User: I'd like to learn what makes a binder better against one target, by walking through mutants of a single nanobody. The target is a bacterial xanthine phosphoribosyltransferase, an enzyme that helps recycle purines.
Target sequence: MSKVKVRLEFHTISARLRELKLPEVDVVVGIARGGIVPASMVAHQLGVPLVLLHLNYRDDHNRPQRPQPQLLQPIPFDPTGKRVLLVDDVSVTGATLQAAQTYLKGATLTTLTLKGKADLVLFPEVHDCVDWPWRVE
Starting nanobody: QVQLQESGGGLVQAGGSLRLSCAASGSIDDFNAKGWYRQAPGKEREFVAAILWSGRTEYADSVKGRFTISRDNAKNTVYLQMNSLKPEDTAVYYCAVAKQLGSPPEYWGQGTQVTVSS

In silico complex, binder last:
């Protein structure tokens, strides 16, 4: 029933990104893997460095698991005093963004997603699943 | 459907404090910006404060340092603590929610009067 997919093209995403009033930031942080492309696009637009965070939820083959994303690598910069734009593609519950915020303590943080829960959302009107132009089946 | 109801307004002397509350009848979790606007007689409605999904706050320059926005998501409620009130703060205060910062508010409360006497 809810399996309708909306196709959004690169040019549509880029145009929306240019229309969005983004804060002045020192660095863009993308949440891998879904955030890699949108974070790269916005870092290019703003002319600032890009850093990627790799988070994973522990998997328990036999038990239900609460989402407790863990950073797979140390933060490669000191976030203290930095203005950070934290980017992911979709945020349904917000758990991934909230976990990433804890690893960026000391920064002035703004969150951006293409869809879902964040401070800034590129497509707040889109509720259906999206077929992103960079996805390969 | 969402209904927003403000409370906590009233008459207060300059230098005093008031705390406004905005209770929502429906879930506002899908609105990434929640905030307050005000309208003085004969003037256009103006932005006062907002709290964003991450907890980041924004304030109009005229209230920065004196007003503090906060929220209690479990109670589906947004608050505005107003300190060091001035006669210029006299207005009807409206609670509002929007999909995101910069989007037009989708729902408005009915407003609560704040009157600051000299």
């Amino acid at each position: 029933m809810s399996k309708v997919k909306v196709r959004l093209e690169f040019h549509t995403i880029s145009a929306r990104l240019r229309e969005l009033k983004l804060p002045e930031v020192d660095v863009v942080v993308g949440i891998a893997r879904g955030g890699i492309v949108p974070a790269s696009m916005v870092a290019h637009q703003l002319g600032v460095p890009l850093v990627l965070l790799h988070l994973n939820y522990r998997d328990d083959h036999n038990r239900p698991q609460r989402p407790q994303p863990q950073l797979l690598q140390p933060i490669p910069f000191d976030p203290t005093g930095k203005r950070v734009l934290l980017v992911d593609d979709v945020s349904v519950t917000g758990a991934t963004l909230q976990a990433a915020q804890t690893y960026l303590k000391g920064a002035t943080l703004t969150t951006l997603t293409l869809k879902g829960k964040a401070d800034l959302v590129l497509f707040p009107e889109v509720h259906d699943c999206v077929d992103w132009p960079w996805r390969v089946e | 459907q969402v209904q927003l109801q403000e409370s906590g307004g009233g008459l207060v002397q300059a230098g005093g404090s008031l705390r406004l509350s905005c209770a929502a009848s429906g879930s506002i979790d899908d609105f990434n910006a929640k905030g307050w606007y005000r309208q003085a007689p004969g003037k256009e409605r103006e932005f006062v404060a907002a709290i964003l999904w991450s907890g980041r706050t924004e304030y109009a320059d005229s209230v920065k340092g004196r007003f503090t926005i906060s929220r209690d998501n479990a109670k589906n409620t947004v608050y505005l603590q107003m300190n060091s009130l001035k006669p210029e703060d006299t207005a009807v205060y409206y609670c509002a929610v929007a999909k995101q910062l910069g989007s037009p508010p989708e729902y408005w409360g009915q407003g609560t009067q704040v009157t600051v006497s000299s």
How does the starting design sit?

Model: All three of its binding loops contribute, mostly against the target's loop from Gly116 to Val121. Residues are numbered straight along each chain, not by an antibody scheme. In the first loop, the binder's Asn32 hydrogen-bonds through its side chain to the backbone of the target's Gly116 and Ala118, and packs against Ala118. In the second, Trp53 is the broadest contact, lying against the target's Gly94, Leu97, Gln98, Lys117 and Ala118, while its backbone bonds to Asp119. Ser54 bonds to Asp119 through both backbone and side chain, Leu52 packs on Asp119, and Arg56 bonds to Thr110. In the third, Lys99 packs on Pro124, and Gln100 both packs on Val121 and bonds to its backbone. The structures and the binding effects here are all computed estimates, and only experiments could confirm them.

User: Start with N32D + S54I. Asn32 holds Gly116 and Ala118, and Ser54 holds Asp119. Does this pair give better predicted affinity than the current lead?

Model: No, poorer predicted affinity, so the starting design remains the current lead. The model can't place either new side chain with confidence, so there are no new contacts to read. Asp32 brings a negative charge close to the target's own Asp119, which may be part of the problem, but the pair alone can't divide the blame.

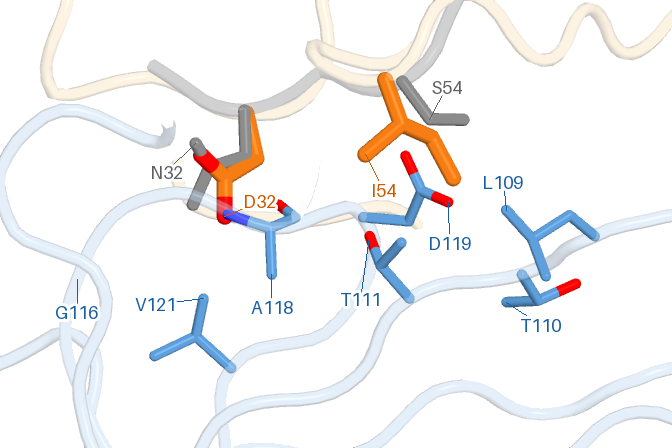
N32D + S54I laid onto the earlier design's pose, with old side chains in gray, new ones in orange, and target residues including Ala118 and Asp119 in blue. Throughout, dashed lines are the polar contacts of just the one model drawn; some don't hold up in repeat predictions, and the text doesn't count them.

User: Next, L101V. Leu101 only grazes the target's Asp119 and Leu120. Does the mutation weaken or strengthen the predicted association?

Model: It does neither, and the current lead is unchanged. Val101 is modelled packing on Leu120, with a backbone-to-backbone hydrogen bond to Asp119. Those contacts look tidier than before, yet they bring no predicted gain. Valine is still a greasy side chain, only smaller, so a modest effect is unsurprising.

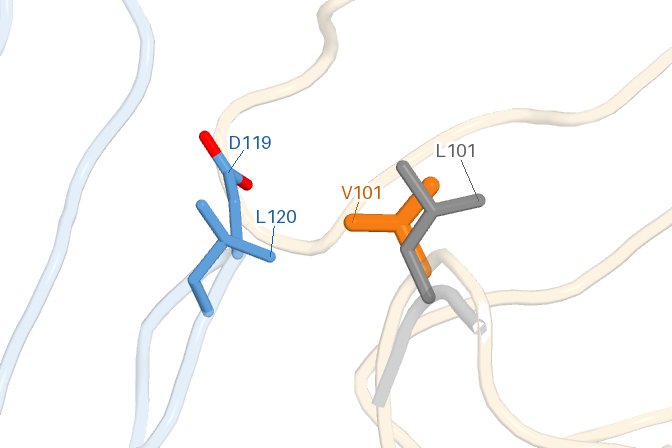
L101V beside the target's Asp119 and Leu120.

User: What's the predicted verdict on D29N + N32I? Asp29 lies at the edge, just touching the target's Lys117, and Asn32 makes the bonds to Gly116 and Ala118.

Model: Unfavorable: weaker binding is predicted, and the current lead stays. Neither Asn29 nor Ile32 gets a position the model trusts. D29N removes a negative charge near the positive Lys117, which may cost something, though N32I could equally be responsible.

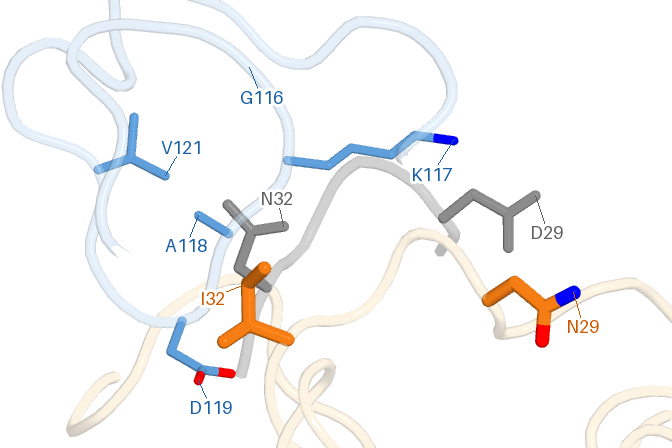
D29N + N32I near the target's Lys117, Ala118 and Asp119.

User: Then N32V + Q100L. That changes Asn32, with its bonds to Gly116 and Ala118, and Gln100, which bonds to Val121's backbone and packs on Val121. Is the double mutant a predicted upgrade or a downgrade?

Model: A downgrade, by prediction, so nothing is carried forward. The modelled placement of both new residues is too uncertain to list contacts. Leucine has no polar group with which to replace Gln100's side-chain bond to Val121, and that is a plausible part of the loss. The share due to Val32 is unknown.

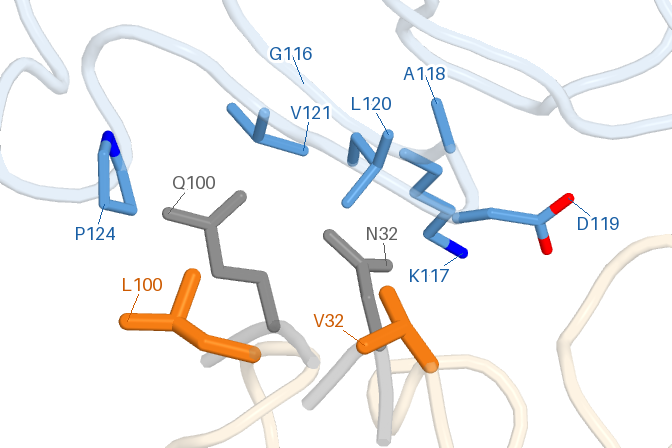
N32V + Q100L near the target's Ala118, Asp119 and Val121.

User: What about S54R alone? Ser54 bonds to Asp119 with both its backbone and its side chain. Is the mutation likely to be harmful to binding?

Model: Yes, harm is predicted, and the current lead keeps its serine. One might expect a positive arginine to enjoy the negative Asp119, but the model finds no dependable position for it. Arginine is far larger than serine, so a likely reason is that its bulk doesn't suit this spot.

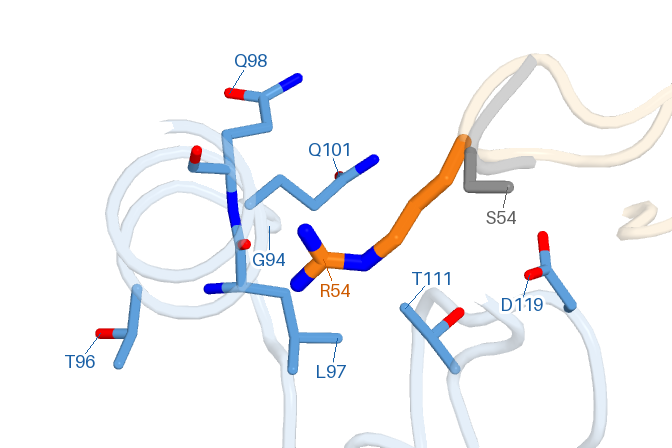
S54R laid onto the earlier design's pose, near the target's Gln98, Gln101 and Asp119.

User: Back to position 101, with L101Q. The leucine there has only slight contact with Asp119 and Leu120. How would you classify the predicted effect: enhancing, neutral or detrimental?

Model: Neutral, as predicted, and the current lead stands. Gln101 shows the same contacts as Val101 did: a backbone-to-backbone hydrogen bond with Asp119 and packing on Leu120. Since a polar and a greasy side chain both come out level with leucine, this position seems undemanding about polarity, at least in this version of the binder.

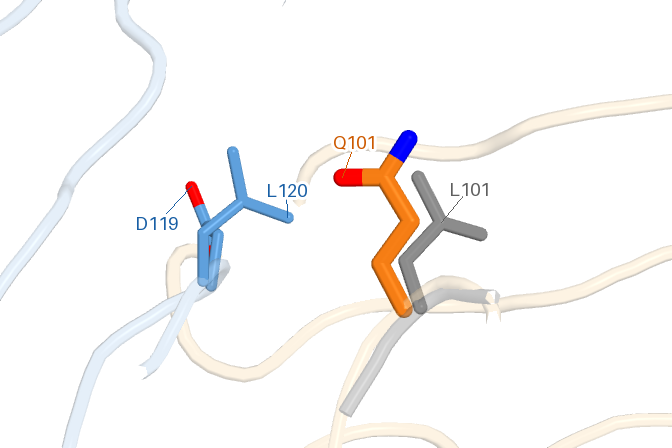
L101Q beside the target's Asp119 and Leu120.

User: Now N32S + K99Y. Asn32 bonds to the backbone of Gly116 and Ala118, and Lys99 packs on Pro124. Does the pair have better predicted affinity than the current lead?

Model: No, about equal predicted affinity, so the lead doesn't move. Ser32 now bonds to the backbone of Asp119 and packs on that residue, Tyr99 still packs on Pro124, and the binder's unchanged Gln100 adds packing on Leu120. Serine is small but still polar, which may be why a bond survives in shifted form. Tyrosine neither helps nor hurts visibly within this pair.

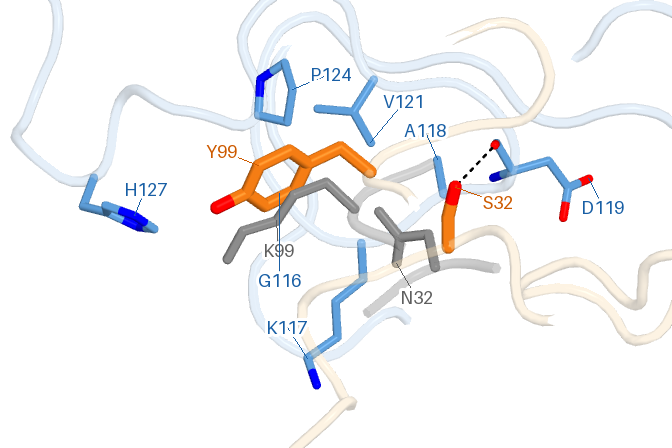
N32S + K99Y near the target's Ala118, Asp119 and Pro124.

User: Can we isolate N32D? It replaces the asparagine that bonds to Gly116 and Ala118. Does it weaken or strengthen the predicted association?

Model: It weakens it, according to the prediction, and Asn32 stays in the current lead. Asp32 has no reliable modelled position. Aspartate is nearly the same size as asparagine but negatively charged, so the likely trouble is charge, with the target's Asp119 close by. The mutation is therefore predicted to be harmful even without S54I.

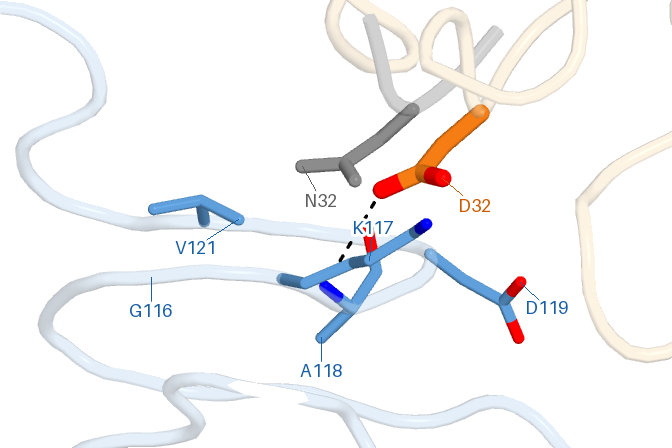
N32D near the target's Gly116, Ala118 and Asp119.

User: What's the predicted verdict on N32T + R56Y? The first residue bonds to Gly116 and Ala118, the second to Thr110.

Model: Unfavorable, with weaker binding predicted, so the pair is dropped. The model isn't sure where Thr32 or Tyr56 would go. With two mutations and no trusted contacts, the cause stays open: either residue could be at fault.

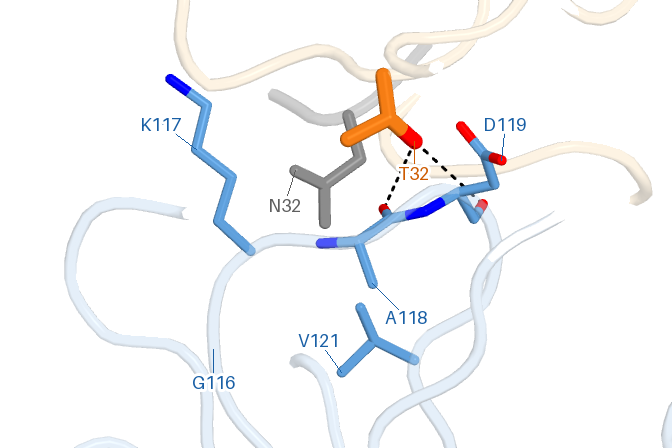
The N32T part of the mutant, near the target's Ala118 and Asp119.

User: Try L52R + R56E. Leu52 packs on Asp119, and Arg56 bonds to Thr110. Is this a predicted upgrade or a downgrade?

Model: Neither; it is a sideways move in the prediction, and the current lead is kept. The contacts change a good deal, though. Arg52 bonds to Thr110 and to the backbone of Leu109 while still packing on Asp119. Glu56 bonds to Leu109's backbone and packs on Leu109. Elsewhere, Ser54's backbone bonds to Gln101, Gln100 packs on Leu120, and Leu101 gains a backbone bond with Asp119. Arg52 seems to take over the bond to Thr110 that Arg56 made, which may explain the even result. More contacts on the list don't guarantee stronger predicted binding.

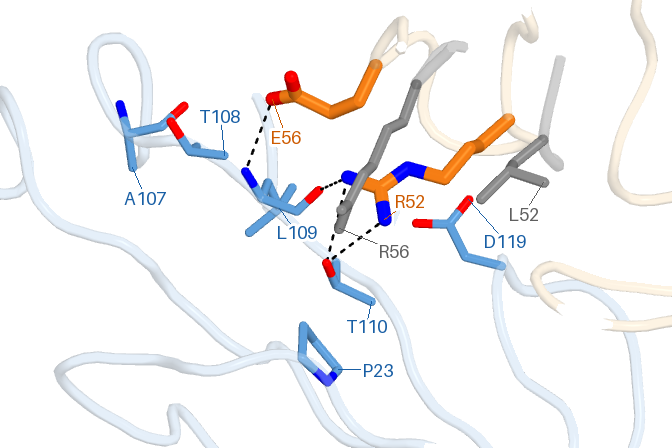
L52R + R56E near the target's Leu109, Thr110 and Asp119.

User: And N32S without K99Y? Asn32 has those two backbone partners, Gly116 and Ala118. Is the change likely to be harmful to binding?

Model: No, it is predicted to be neutral, and the current lead remains. Ser32 keeps a side-chain bond to Ala118's backbone, but the one to Gly116 is gone. The smaller polar residue apparently preserves enough, so Asn32's full set of contacts doesn't look essential.

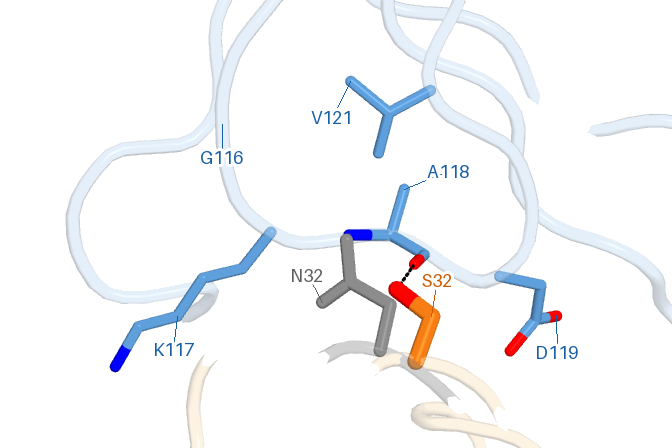
N32S near the target's Gly116, Ala118 and Asp119.

User: Next is S54A + R56I. Ser54 bonds to Asp119 by backbone and side chain, and Arg56 bonds to Thr110. Enhancing, neutral or detrimental?

Model: Detrimental, as predicted, so both original residues stay in the lead. Neither replacement can be positioned confidently. Alanine and isoleucine both lack a side chain able to hydrogen-bond, and losing two such bonds together may be what hurts. The pair doesn't show whether either loss would matter alone.

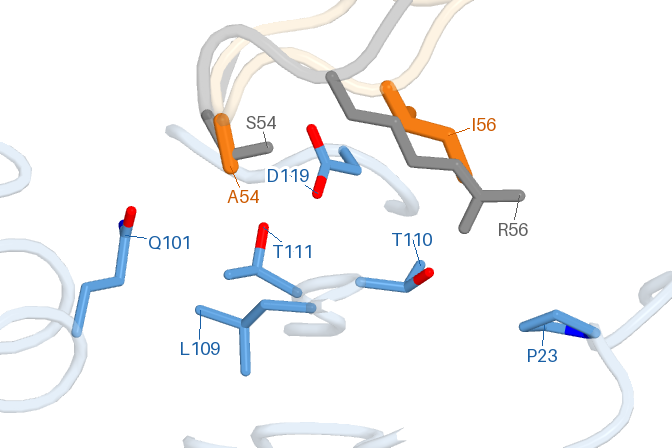
S54A + R56I near the target's Gln101, Thr110 and Asp119.

User: How about D30F + R56L? Asp30 just reaches Lys117, while Arg56 bonds to Thr110. Does the pair improve predicted affinity over the current lead?

Model: No, the predicted affinity is about equal, and the lead is unchanged. Phe30 packs on the target's His127, and Leu56 packs on Thr110 in place of the hydrogen bond. Greasy contact may make up for the lost polar one, though Phe30 could also be compensating. Arg56's bond therefore doesn't look indispensable.

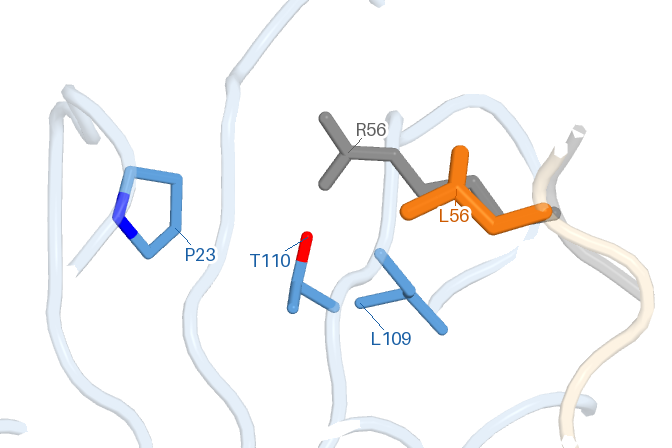
The R56L part of the mutant, near the target's Leu109 and Thr110.

User: Consider N32K + L101E. Asn32 bonds to Gly116 and Ala118, and Leu101 lightly touches Asp119 and Leu120. Does the mutant weaken or strengthen the predicted association?

Model: It weakens it, in the prediction, and the current lead goes on as before. Both new side chains lack a pose worth trusting. Glu101 puts a negative charge beside the negative Asp119, so repulsion is a reasonable suspicion. Lys32 might contribute too, and this mutant can't tell them apart.

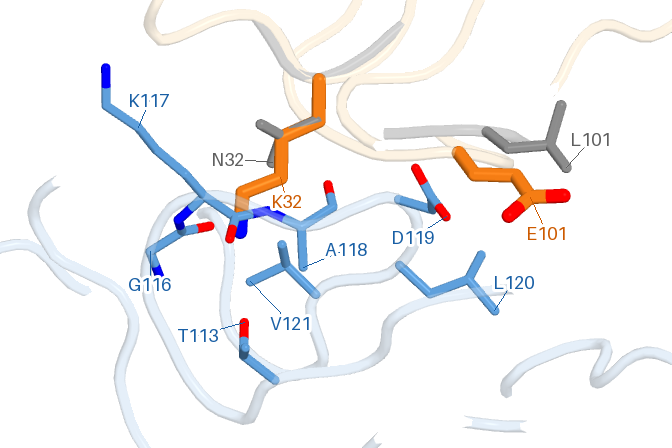
N32K + L101E laid onto the earlier design's pose, near the target's Lys117, Asp119 and Leu120.

User: S54G would strip the side chain from Ser54, leaving only the backbone to bond with Asp119. What's the predicted verdict?

Model: Indifferent: no real change is predicted, and serine stays in the lead. Gly54 keeps the backbone bond to Asp119. Nearby, Arg56 now packs on the target's Pro23, and Gln100 packs on Pro124. The serine side chain's own bond seems dispensable here, as long as the backbone contact holds.

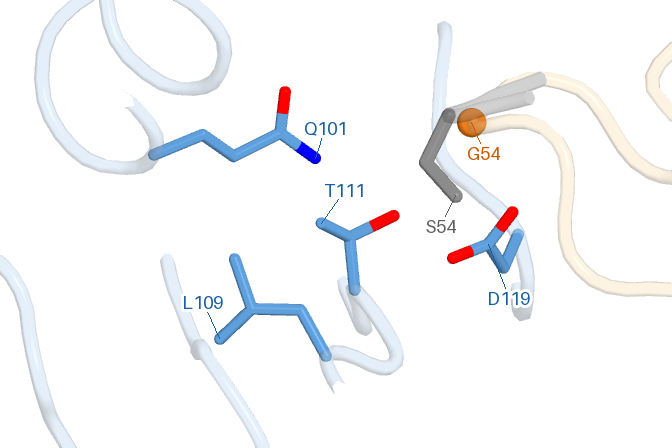
S54G near the target's Gln101 and Asp119.

User: Now Q100S. Gln100 packs on Val121 and bonds to its backbone through the side chain. Is the mutant a predicted upgrade or a downgrade?

Model: An upgrade, and a large one in the prediction. Q100S is carried forward, and the current lead now has Ser100. The shorter side chain still bonds to Val121's backbone and still packs on Val121. Leu101 also gains a backbone-to-backbone bond with Asp119, but the same bond appeared with L101V and L101Q without any predicted benefit. Serine may simply do the job with less bulk; the contacts don't really account for so large a gain.

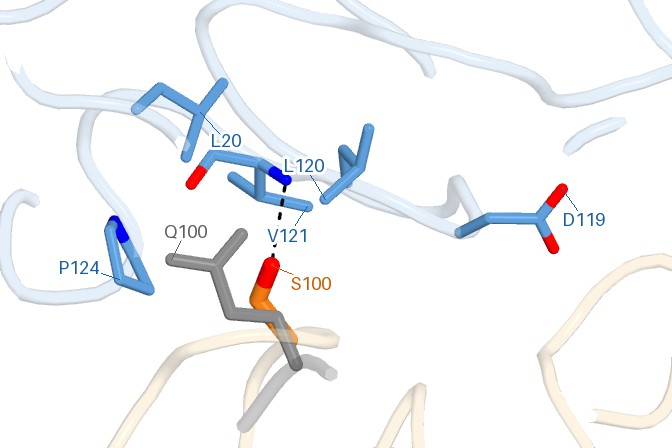
Q100S near the target's Leu120, Val121 and Pro124.

User: On that lead, take N32A + L101F. Asn32 still bonds to Gly116 and Ala118, and Leu101 now has its backbone bond to Asp119 plus packing on Leu120. Is the pair likely to be harmful to binding?

Model: No, it is predicted to be beneficial, a plain step up. Both mutations join Q100S in the current lead. Ala32 gives up the side-chain hydrogen bonds and packs on Asp119. Phe101 keeps the backbone bond with Asp119, though its packing on Leu120 is no longer listed. The unchanged Asp30 now packs on Lys117, and their opposite charges may help. The contacts don't show what the aromatic ring adds, nor which mutation matters more.

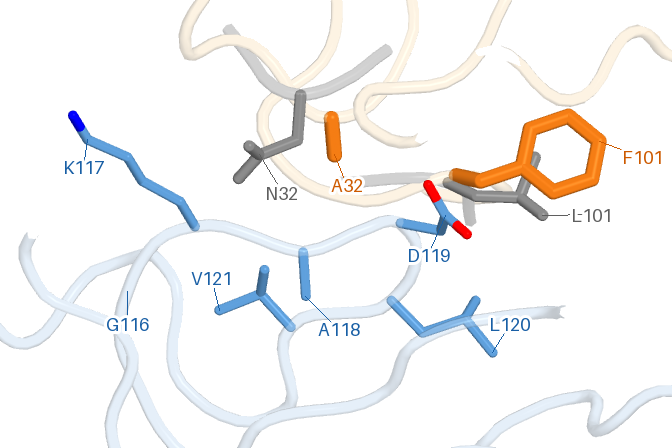
N32A + L101F near the target's Lys117, Asp119 and Leu120.

User: From there, S54N + F101Q. Ser54 bonds to Asp119 by backbone and side chain, and Phe101 by its backbone. How would you classify the predicted effect?

Model: Detrimental, and strongly so in the prediction. The current lead keeps Ser54 and Phe101. The model has no confident placement for Asn54 or Gln101. Asparagine is larger than serine, and S54R already hinted that bulk is unwelcome there. Gln101 was harmless in place of leucine in the earlier binder, but that doesn't clear it here, where it replaces phenylalanine.

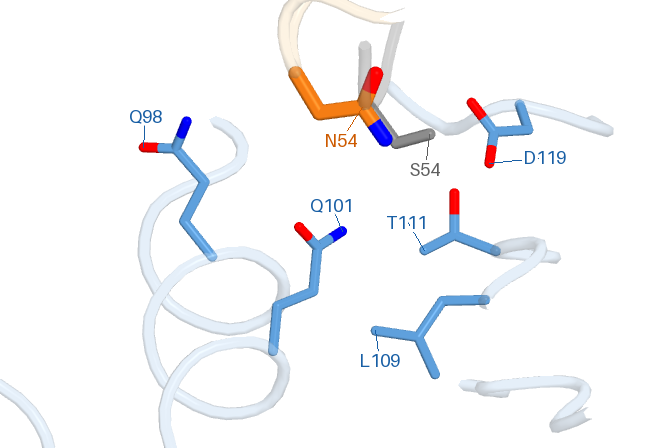
The S54N part of the mutant, near the target's Gln98, Gln101 and Asp119.

User: So which design comes out on top?

Model: The current lead, which is the starting nanobody with N32A, Q100S and L101F. Its predicted binding is far better than the start's, though confidence in the modelled interface is only moderate.
Final sequence: QVQLQESGGGLVQAGGSLRLSCAASGSIDDFAAKGWYRQAPGKEREFVAAILWSGRTEYADSVKGRFTISRDNAKNTVYLQMNSLKPEDTAVYYCAVAKSFGSPPEYWGQGTQVTVSS

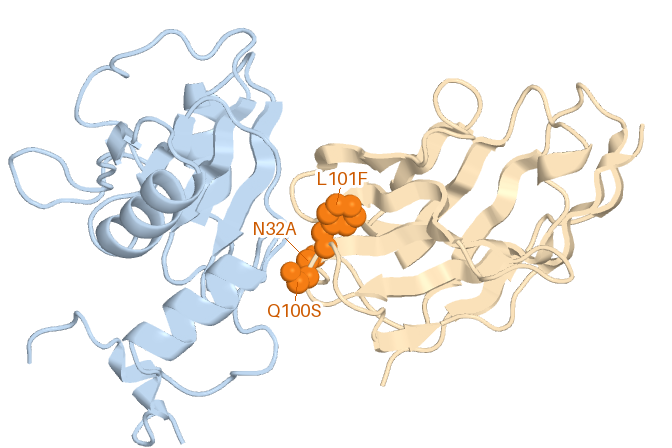
The whole final complex, with the target in pale blue, the binder in pale orange, and the side chains that differ from the start as orange spheres.

User: What does this target want from a binder, then?

Model: The predictions favor a binder that settles closely around the loop from Lys117 to Val121, with Asp119 at its center. Trp53 spans the widest patch and is never changed here, so its importance is inferred from its contacts alone. Leu52 packs on Asp119, though arginine is tolerated there alongside R56E.

At position 54, they favor a small residue whose backbone can reach Asp119. Serine and glycine serve about equally, arginine is predicted to hurt, and the mutants with isoleucine or asparagine also fall, though each carries a second mutation. Alanine remains unsettled for the same reason.

At position 32, small residues do well: serine is neutral, and alanine belongs to an improved pair. Aspartate is best avoided. Isoleucine, valine, threonine and lysine appear only in losing pairs, so the doubt about them is greater.

At position 100, a short polar side chain that bonds to Val121's backbone is the clearest single gain. Leucine, which can't make that bond, appears in a losing pair. At position 101, valine, leucine and glutamine are interchangeable in the early design, while phenylalanine is favored only as N32A's partner. Glutamate there is suspect, since it would face Asp119.

Around the edge, Asp30 forms a salt bridge with Lys117 in the final model, so a negative charge suits that spot, although D30F is tolerated with R56L. Position 56 is flexible: arginine bonds to Thr110, and glutamate or leucine can hold level in the pairs tried, while the pairs with tyrosine or isoleucine lose. Position 99 needs only something that packs on Pro124, as lysine does and as tyrosine does beside N32S.

Above all, the predictions advise against bulk at 54 and added negative charge close to Asp119. They also warn against counting contacts as a stand-in for strength, because several mutants gain contacts without any predicted improvement.